Mutating an antibody Fv against a cation diffusion facilitator family transporter

The target, from Betaproteobacteria and possibly a single domain of the transporter, had this sequence: MHDLMDGAADEETVEAIRQTLLTTPGVYALHDLRTRKMGDLIVVDVHLEVDDRINVVAGHDIAVTARQRVMQQHPVLDVMTHVDPVTLNPSQG

The starting antibody had these heavy-chain and light-chain variable domains: VH: QVQLKESGPGLVQPSQTLSLTCTVSGFEYSYHITNWVRQATGRGLEWMGGVNGEGDTFYNSALKSRLTITRDTSKSQVFLKMHSLQSEDTATYYCARYGLSTDPVIYGMAAWGQGTTVTVSS VL: DIQMTQSPASLSASLGETVTIECRASEDISNELAWYQQKPGKSPQLLIYNADKLETGVPSRFSGSGSGTQYSLKINSLQSEDVASYFCQHFYTARYTFGGGTKLELK

Predicted structure:
Amino acid sequence: MHDLMDGAADEETVEAIRQTLLTTPGVYALHDLRTRKMGDLIVVDVHLEVDDRINVVAGHDIAVTARQRVMQQHPVLDVMTHVDPVTLNPSQG
Amino acid sequence: QVQLKESGPGLVQPSQTLSLTCTVSGFEYSYHITNWVRQATGRGLEWMGGVNGEGDTFYNSALKSRLTITRDTSKSQVFLKMHSLQSEDTATYYCARYGLSTDPVIYGMAAWGQGTTVTVSS
Amino acid sequence: DIQMTQSPASLSASLGETVTIECRASEDISNELAWYQQKPGKSPQLLIYNADKLETGVPSRFSGSGSGTQYSLKINSLQSEDVASYFCQHFYTARYTFGGGTKLELK
Repeated sequence: MHDLMDGAADEETVEAIRQTLLTTPGVYALHDLRTRKMGDLIVVDVHLEVDDRINVVAGHDIAVTARQRVMQQHPVLDVMTHVDPVTLNPSQG
Repeated sequence: QVQLKESGPGLVQPSQTLSLTCTVSGFEYSYHITNWVRQATGRGLEWMGGVNGEGDTFYNSALKSRLTITRDTSKSQVFLKMHSLQSEDTATYYCARYGLSTDPVIYGMAAWGQGTTVTVSS
Repeated sequence: DIQMTQSPASLSASLGETVTIECRASEDISNELAWYQQKPGKSPQLLIYNADKLETGVPSRFSGSGSGTQYSLKINSLQSEDVASYFCQHFYTARYTFGGGTKLELK
């Protein structure tokens, strides 16, 4: 067993964080979710996919909300969010 | 202008599997969670579960063991399957969209289908 | 799962009165809450999102307030078209539970 300083969070905790992010209004999807333990707390890095038709203020508000929700609901020290605009497929309809 | 419409059988027998379809049309639905909500006659609303555009699912803990929600993006459809039906599952079933219009963060289901009534009767 | 306790379960009031409906969450839900109106035989309709924001087309006599675990829906100057059931719902976790509802009737 190694020191706690370098490990990723366990799968159950990562899935719970993922659910908090995906249920944040305006988050279409996410990718490159990475976690790193720092003692009893977790540092999160993630790309949030948002509709490319929203303005910068809206994208910022989504990211701030996602970060706040994760930090409130999980033992997370910080969340680094990257906002990735995506073109949604209009044929879906 | 998101439109939601539920369809499925009106009458099912106990122990059978319920299959319902929510057809989503109009504006972009794929960046929101489509939810199933049911209501027994004269009773309150019960959130059952939902699915996002990528197929991630979220379930009511009490229903999770017999409930499956899926989607088919090629037909703009979301499905509910629930097995082991009992008379207590008699209800109107709604699909509803969590989220938004143009506002950045909205906690609320702004679009609802008209509902489809399912009676579980022997 | 977070429990949402709504009160009162039923309410009778006269036209022009102000009524208040309460919703208590079993834990802090950080204003991640909506209010719905459901008229008999109809689907629910969103009234209030984010605890205190009016949905488009909702009359200004409706207002939402609260924070933490305690939230309220207020209807000023009750109209006959306000006869309905009212529900709260949280979005704080991925288990979007509803309150038990409040049935509003004219006296």

The site on the target comprised a helix carrying Arg18, Gln19, Leu22 and Thr23, the following loop and strand through Pro25 and Tyr28, a helical face from Ala58 to Gln73, and loops around Arg53 and Pro90. Residues are numbered sequentially along each chain rather than by an antibody convention. All structures and effects came from comparing computed models, and none was measured. Each design was built on, and judged against, the best one so far, called the parent sequence.

Design 1. Light-chain Phe91→Asp changed a CDR-L3 residue whose backbone hydrogen-bonded to target Arg69. The prediction rendered the antibody far less potent than the parent sequence, with no reliable binding arrangement. Aspartate might seem a natural partner for arginine, but the original bond came from the backbone, which the ring probably helped hold in place.

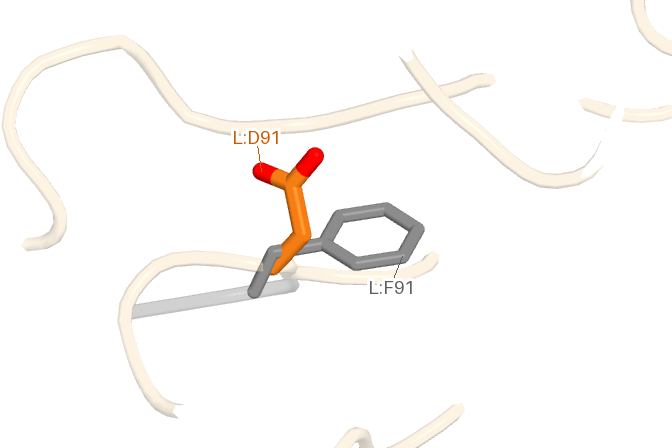
Light-chain Phe91→Asp is overlaid on the parent pose with no target residue near enough to draw; close-ups show old side chains in gray, new ones in orange and target residues in blue. Only one of the repeated predictions is pictured each time, with dashes for its possible hydrogen bonds; only those that persist from model to model count as bonds in the text.

Design 2. Heavy-chain Asn52→Gly removed a CDR-H2 side chain that grazed target Leu22 and Tyr28. The swap was predicted to leave an about equally good binder. Glycine made no lasting target contact, suggesting that the asparagine had contributed little. The parent sequence was kept.

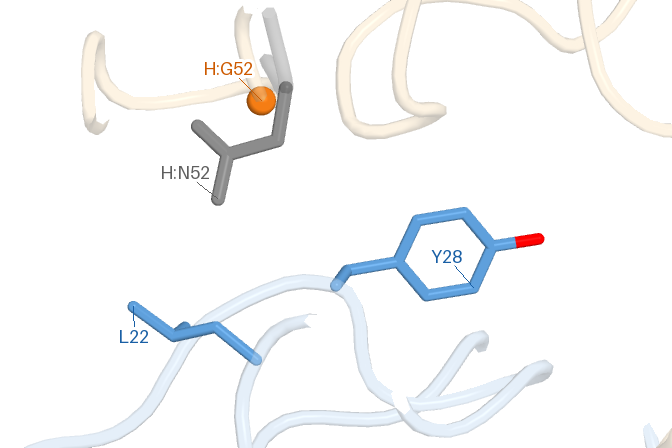
Heavy-chain Asn52→Gly is shown with target Leu22 and Tyr28.

Design 3. Heavy-chain Pro104→Ala altered a CDR-H3 residue that rested against target Ala58. Checked computationally, it looked like a downgrade. Alanine only brushed Ala58, so proline probably offered a better nonpolar fit, and its ring may also have stiffened the loop.

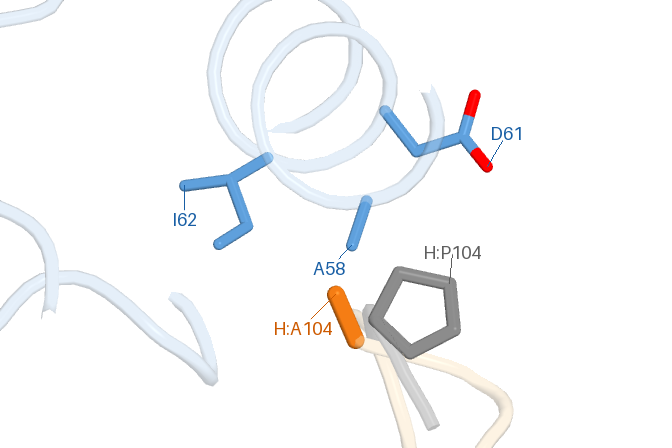
Heavy-chain Pro104→Ala is shown with target Ala58, Asp61 and Ile62.

Design 4. Heavy-chain Glu54→Ser shortened a CDR-H2 residue that lay against target Ala29. It produced tighter predicted binding and became the parent sequence. Serine settled against target Tyr28 and the antibody shifted, bringing heavy-chain Leu100 onto target Thr23 and Pro25, and heavy-chain Thr102 onto Pro25. Heavy-chain Ile33, Tyr98 and Pro104 gave up their packing on target Thr23, Pro25 and Ala58, respectively. A small neutral residue may have suited this uncharged patch better than a long acidic one.

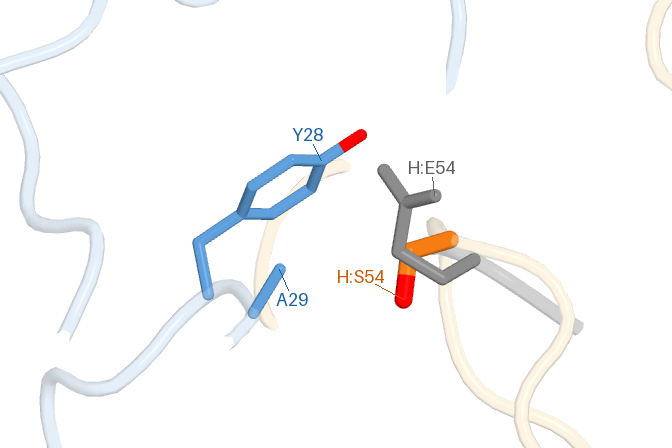
Heavy-chain Glu54→Ser is shown with target Tyr28 and Ala29.

Design 5. Heavy-chain Phe58→Ser replaced a CDR-H2 ring that covered target Gln19, Leu22 and Thr23. In the model it underperformed the parent sequence by a wide margin, and no trustworthy pose emerged. A phenyl ring can span adjacent turns of a helix, whereas serine was probably too small and polar to cover that surface.

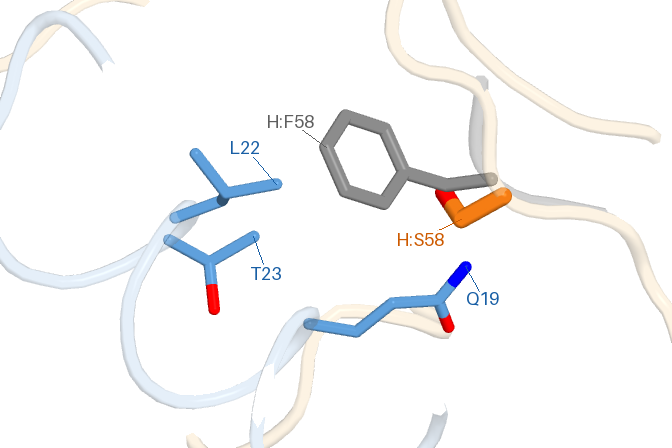
Heavy-chain Phe58→Ser is overlaid on the parent pose with target Gln19, Leu22 and Thr23.

Design 6. Heavy-chain Gly53→Phe added a ring where CDR-H2 lightly touched target Tyr28 and Gly93. Predicted affinity moved sharply downward, and the complex could not be modelled with confidence. Glycine permits close backbone approach and unusual turns, and a bulky side chain may have prevented either.

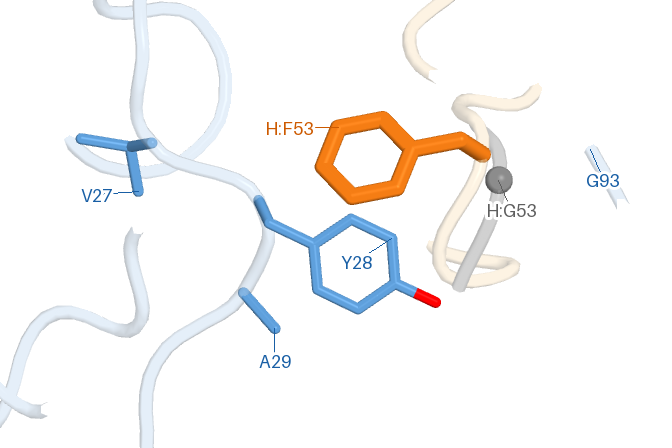
Heavy-chain Gly53→Phe is overlaid on the parent pose with target Val27, Tyr28, Ala29 and Gly93.

Design 7. Heavy-chain Tyr29→Gln changed a CDR-H1 residue that just reached target Pro90. The model rendered this antibody much less potent and found no dependable placement for it. So faint a contact did not explain the loss; the tyrosine may have supported the shape of its own loop.

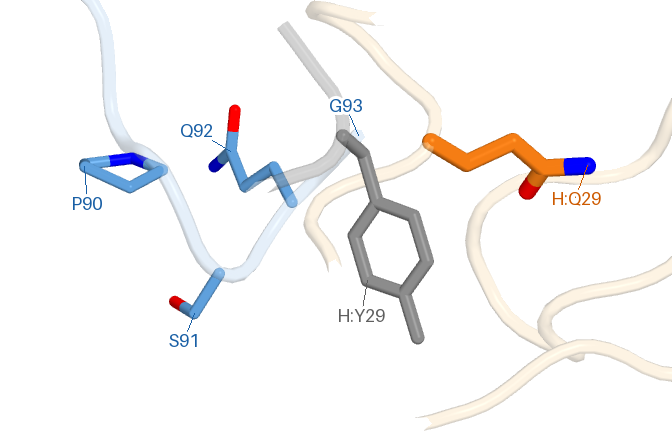
Heavy-chain Tyr29→Gln is overlaid on the parent pose with target Pro90, Ser91 and Gln92.

Design 8. Heavy-chain Glu28→Asp shortened the neighbouring residue, which also skimmed target Pro90. The swap was expected to leave a weaker binder. Aspartate lightly touched target Arg53, Pro90 and Ser91, and the pose shifted, undoing the packing changes that design 4 had brought to heavy-chain Ile33, Tyr98, Leu100, Thr102 and Pro104. The charge was unchanged, so side-chain length may have affected how the antibody sat.

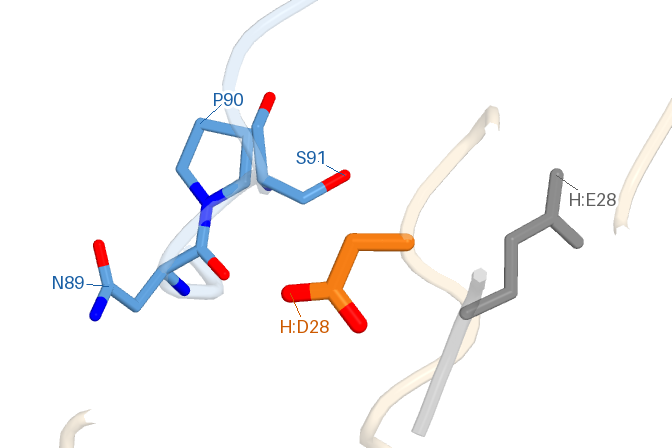
Heavy-chain Glu28→Asp is shown with target Asn89, Pro90 and Ser91.

Design 9. Heavy-chain Tyr29→Phe + Ser54→Thr + Asp56→Ser changed residues that respectively grazed target Pro90, leaned on target Tyr28 and lay against target Leu22. On computational checking, the set looked like a severe downgrade, with no credible pose. It removed a hydroxyl, added a branch and deleted a charge all at once, so no single mutation could be blamed.

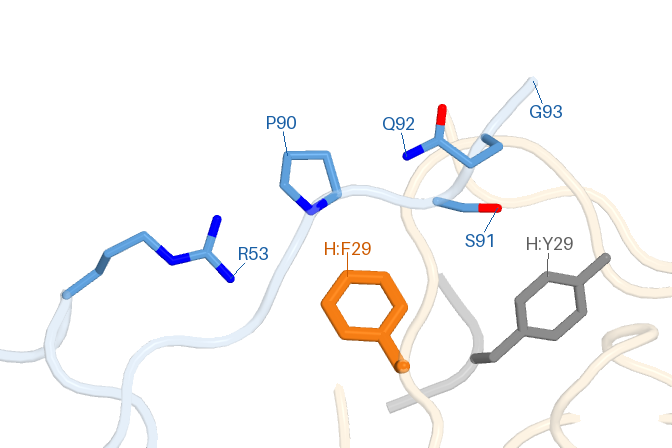
Heavy-chain Tyr29→Phe is shown with target Arg53, Pro90, Ser91 and Gln92.

Design 10. Heavy-chain Tyr29→Arg + Asp56→Thr + Thr102→Gly altered the same Pro90 and Leu22 contacts, along with a CDR-H3 residue nestled against target Pro25 and Ile62. Together they produced far looser predicted binding than the parent sequence, and the antibody's placement was uncertain. Lost packing, a floppier CDR-H3 or a positive charge near target Arg53 could each have contributed.

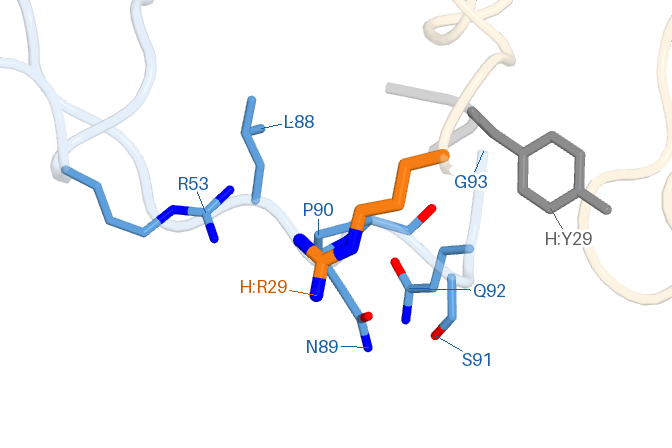
Heavy-chain Tyr29→Arg is overlaid on the parent pose with target Arg53, Leu88 and Pro90.

Design 11. Light-chain Arg95→Leu replaced a CDR-L3 residue that hydrogen-bonded to target Gln19. Its computed standing was below that of the parent sequence. Leucine kept no consistent target contact, probably because it lacked both the reach and the polar tip needed to meet the glutamine.

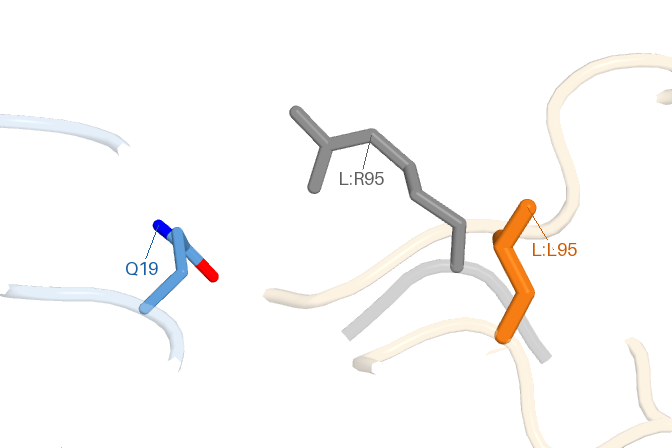
Light-chain Arg95→Leu is shown with target Gln19.

Design 12. Heavy-chain Glu28→Leu + Tyr29→Ile + Ile33→Leu changed two CDR-H1 residues at the edge of target Pro90 and one in light contact with target Thr23. Modelled affinity fell steeply, and no convincing complex formed. Those slight contacts did not account for it, although losing the ring at position 29 echoed design 7.

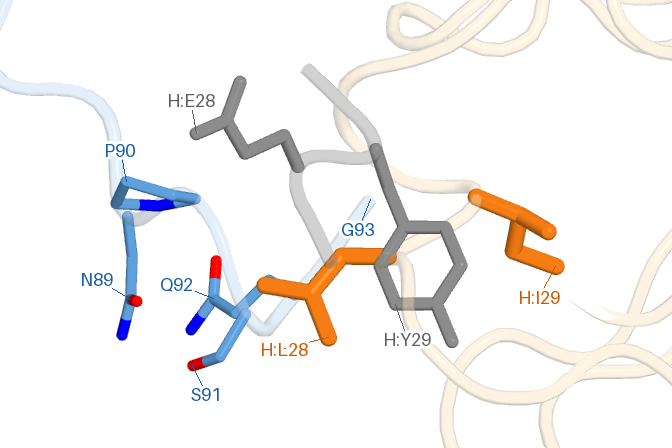
Heavy-chain Glu28→Leu + Tyr29→Ile is overlaid on the parent pose with target Asn89, Pro90 and Ser91.

Design 13. Heavy-chain Ser30→Asn + heavy-chain Tyr107→Phe + light-chain Tyr96→Phe changed residues that respectively packed against target Leu88, packed against target Pro25 and grazed target Thr23. The set was predicted to render the antibody more potent, and it became the parent sequence. Asn30 brushed target Asp51 and Ile54, Phe107 covered target Pro25, Thr65 and Arg69, and Phe96 sat firmly on Thr23. As the pose shifted, heavy-chain Tyr29 met target Arg53, heavy-chain Ile33 returned to Thr23, and heavy-chain Tyr98 hydrogen-bonded to the Thr23 backbone. Heavy-chain Leu100 and Thr102 lost the packing gained in design 4, so it was evidently dispensable. Shedding hydroxyls may have let the two rings fit more closely, but no mutation was tested alone.

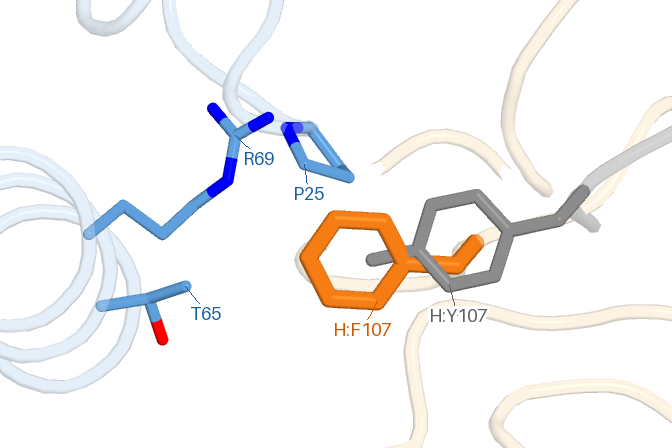
Heavy-chain Tyr107→Phe is shown with target Pro25, Thr65 and Arg69.

Design 14. Heavy-chain Tyr31→Leu changed a CDR-H1 residue that by then only skimmed target Tyr28. The swap left about as good a binder in the prediction. Leucine packed against target Tyr28 and Leu88, so either hydrophobic side chain seemed acceptable, and the added contact brought no evident gain. The parent sequence kept its tyrosine.

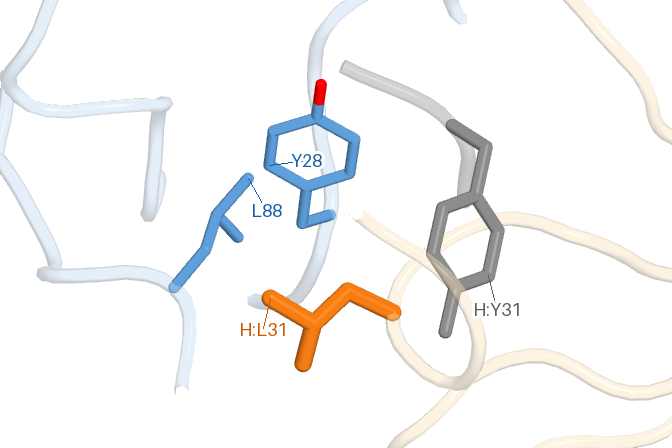
Heavy-chain Tyr31→Leu is shown with target Tyr28 and Leu88, the parent overlaid on the new pose.

Design 15. Heavy-chain Phe27→Met + Tyr29→Ile + Phe107→Asn changed a residue with no regular target contact, one lying against target Arg53, and the ring covering target Pro25, Thr65 and Arg69. In the computed comparison it looked like a major downgrade. Met27 grazed target Ser91, Ile29 lost contact, and Asn107 only brushed Pro25. The pose moved, and heavy-chain Ile33, Tyr98 and Val105 lost packing on target Thr23, Pro25 and Asp61, respectively. Removing three rings probably cost both contact surface and loop support, in unknown shares.

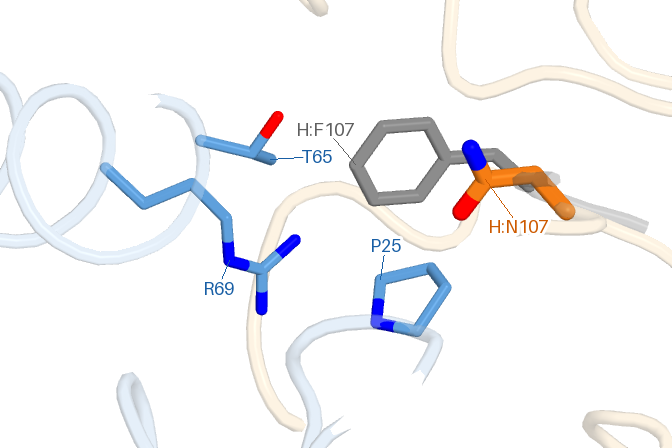
Heavy-chain Phe107→Asn is shown with target Pro25, Thr65 and Arg69.

Design 16. Heavy-chain Asp56→Leu replaced a residue that, in this parent sequence, formed a salt bridge with target Arg18 and lay against target Leu22. It produced looser predicted binding. Leucine packed on target Gln19 and Leu22, but the salt bridge was gone and heavy-chain Phe58 lost its contact with Leu22. The new hydrophobic contact apparently did not repay those losses.

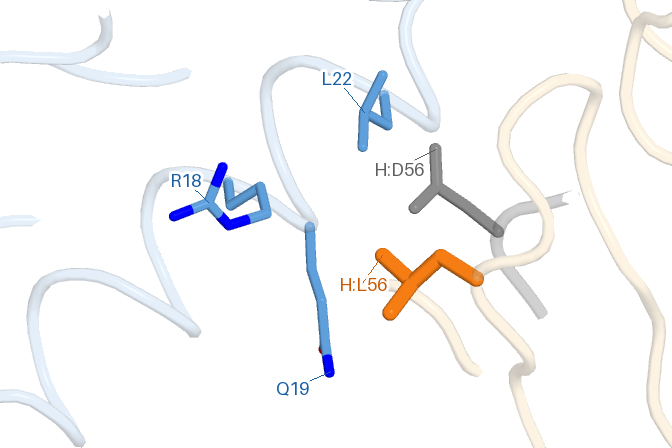
Heavy-chain Asp56→Leu is shown with target Arg18, Gln19 and Leu22.

Design 17. Heavy-chain Asn30→Ser + heavy-chain Ser54→Gly + light-chain Phe96→Tyr reverted two mutations of design 13 and trimmed position 54. Asn30 had brushed target Asp51 and Ile54, Ser54 had grazed target Tyr28 and Ala29, and Phe96 had rested on target Thr23. The set was computed to fall far short of the parent sequence. Ser30 packed on target Tyr28 and Leu88, Gly54 skimmed Tyr28, and Tyr96 stayed on Thr23, but the pose shifted and heavy-chain Asp56 lost its salt bridge to target Arg18. That loss may have contributed, though it could not be traced to one mutation.

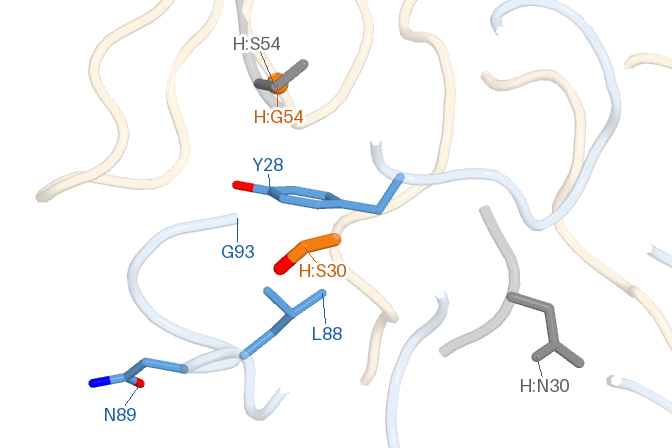
Heavy-chain Asn30→Ser + Ser54→Gly is shown with target Tyr28 and Leu88, the parent overlaid on the new pose.

Design 13 was the best overall, with a confidently modelled interface and far better predicted binding than the starting antibody. It carried heavy-chain Ser30→Asn + Glu54→Ser + Tyr107→Phe and light-chain Tyr96→Phe.

Its sequence was: VH: QVQLKESGPGLVQPSQTLSLTCTVSGFEYNYHITNWVRQATGRGLEWMGGVNGSGDTFYNSALKSRLTITRDTSKSQVFLKMHSLQSEDTATYYCARYGLSTDPVIFGMAAWGQGTTVTVSS VL: DIQMTQSPASLSASLGETVTIECRASEDISNELAWYQQKPGKSPQLLIYNADKLETGVPSRFSGSGSGTQYSLKINSLQSEDVASYFCQHFYTARFTFGGGTKLELK

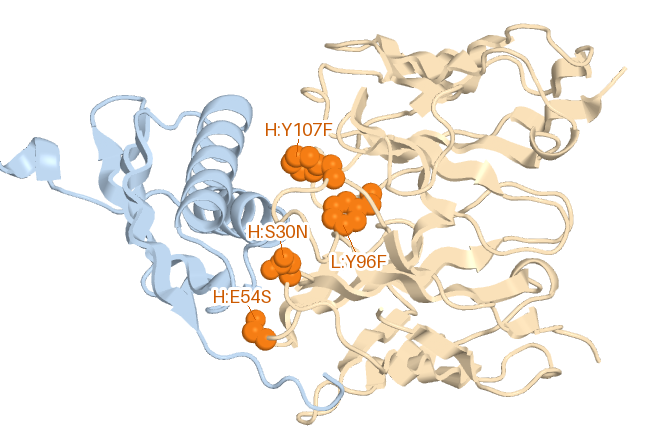
The final complex is shown with the target in pale blue, the antibody in pale orange and the side chains that differ from the start as orange spheres.

The predictions favored broad, mostly nonpolar cover of target Leu22, Thr23, Pro25 and the helix from Ala58 to Arg69. Heavy-chain Phe58 and Pro104 had support from single mutations, while heavy-chain Phe107 and light-chain Phe96 were favored only as part of a set. Heavy-chain His32, Ile33, Tyr98 and Val105 completed this surface, though none was tested alone.

Around that core, the models favored an acid at heavy-chain 56 facing target Arg18, and arginine over leucine at light-chain 95 near target Gln19. Light-chain Glu32 paired with target Arg69, and light-chain Ser30 and the Tyr92 backbone hydrogen-bonded to target Gln72 and Gln73, all without being varied. Beside target Tyr28, small residues were preferred: serine at heavy-chain 54 and glycine at 53, whose backbone bonded to that tyrosine. Heavy-chain 31 and 52 each tolerated the change tried.

The predictions argued against bulk at heavy-chain 53, a shorter acid at heavy-chain 28, and trading the rings of heavy-chain Phe58 or light-chain Phe91 for small polar groups. They also favored keeping heavy-chain Tyr29, since every design that replaced it fared far worse, although only glutamine was tried on its own.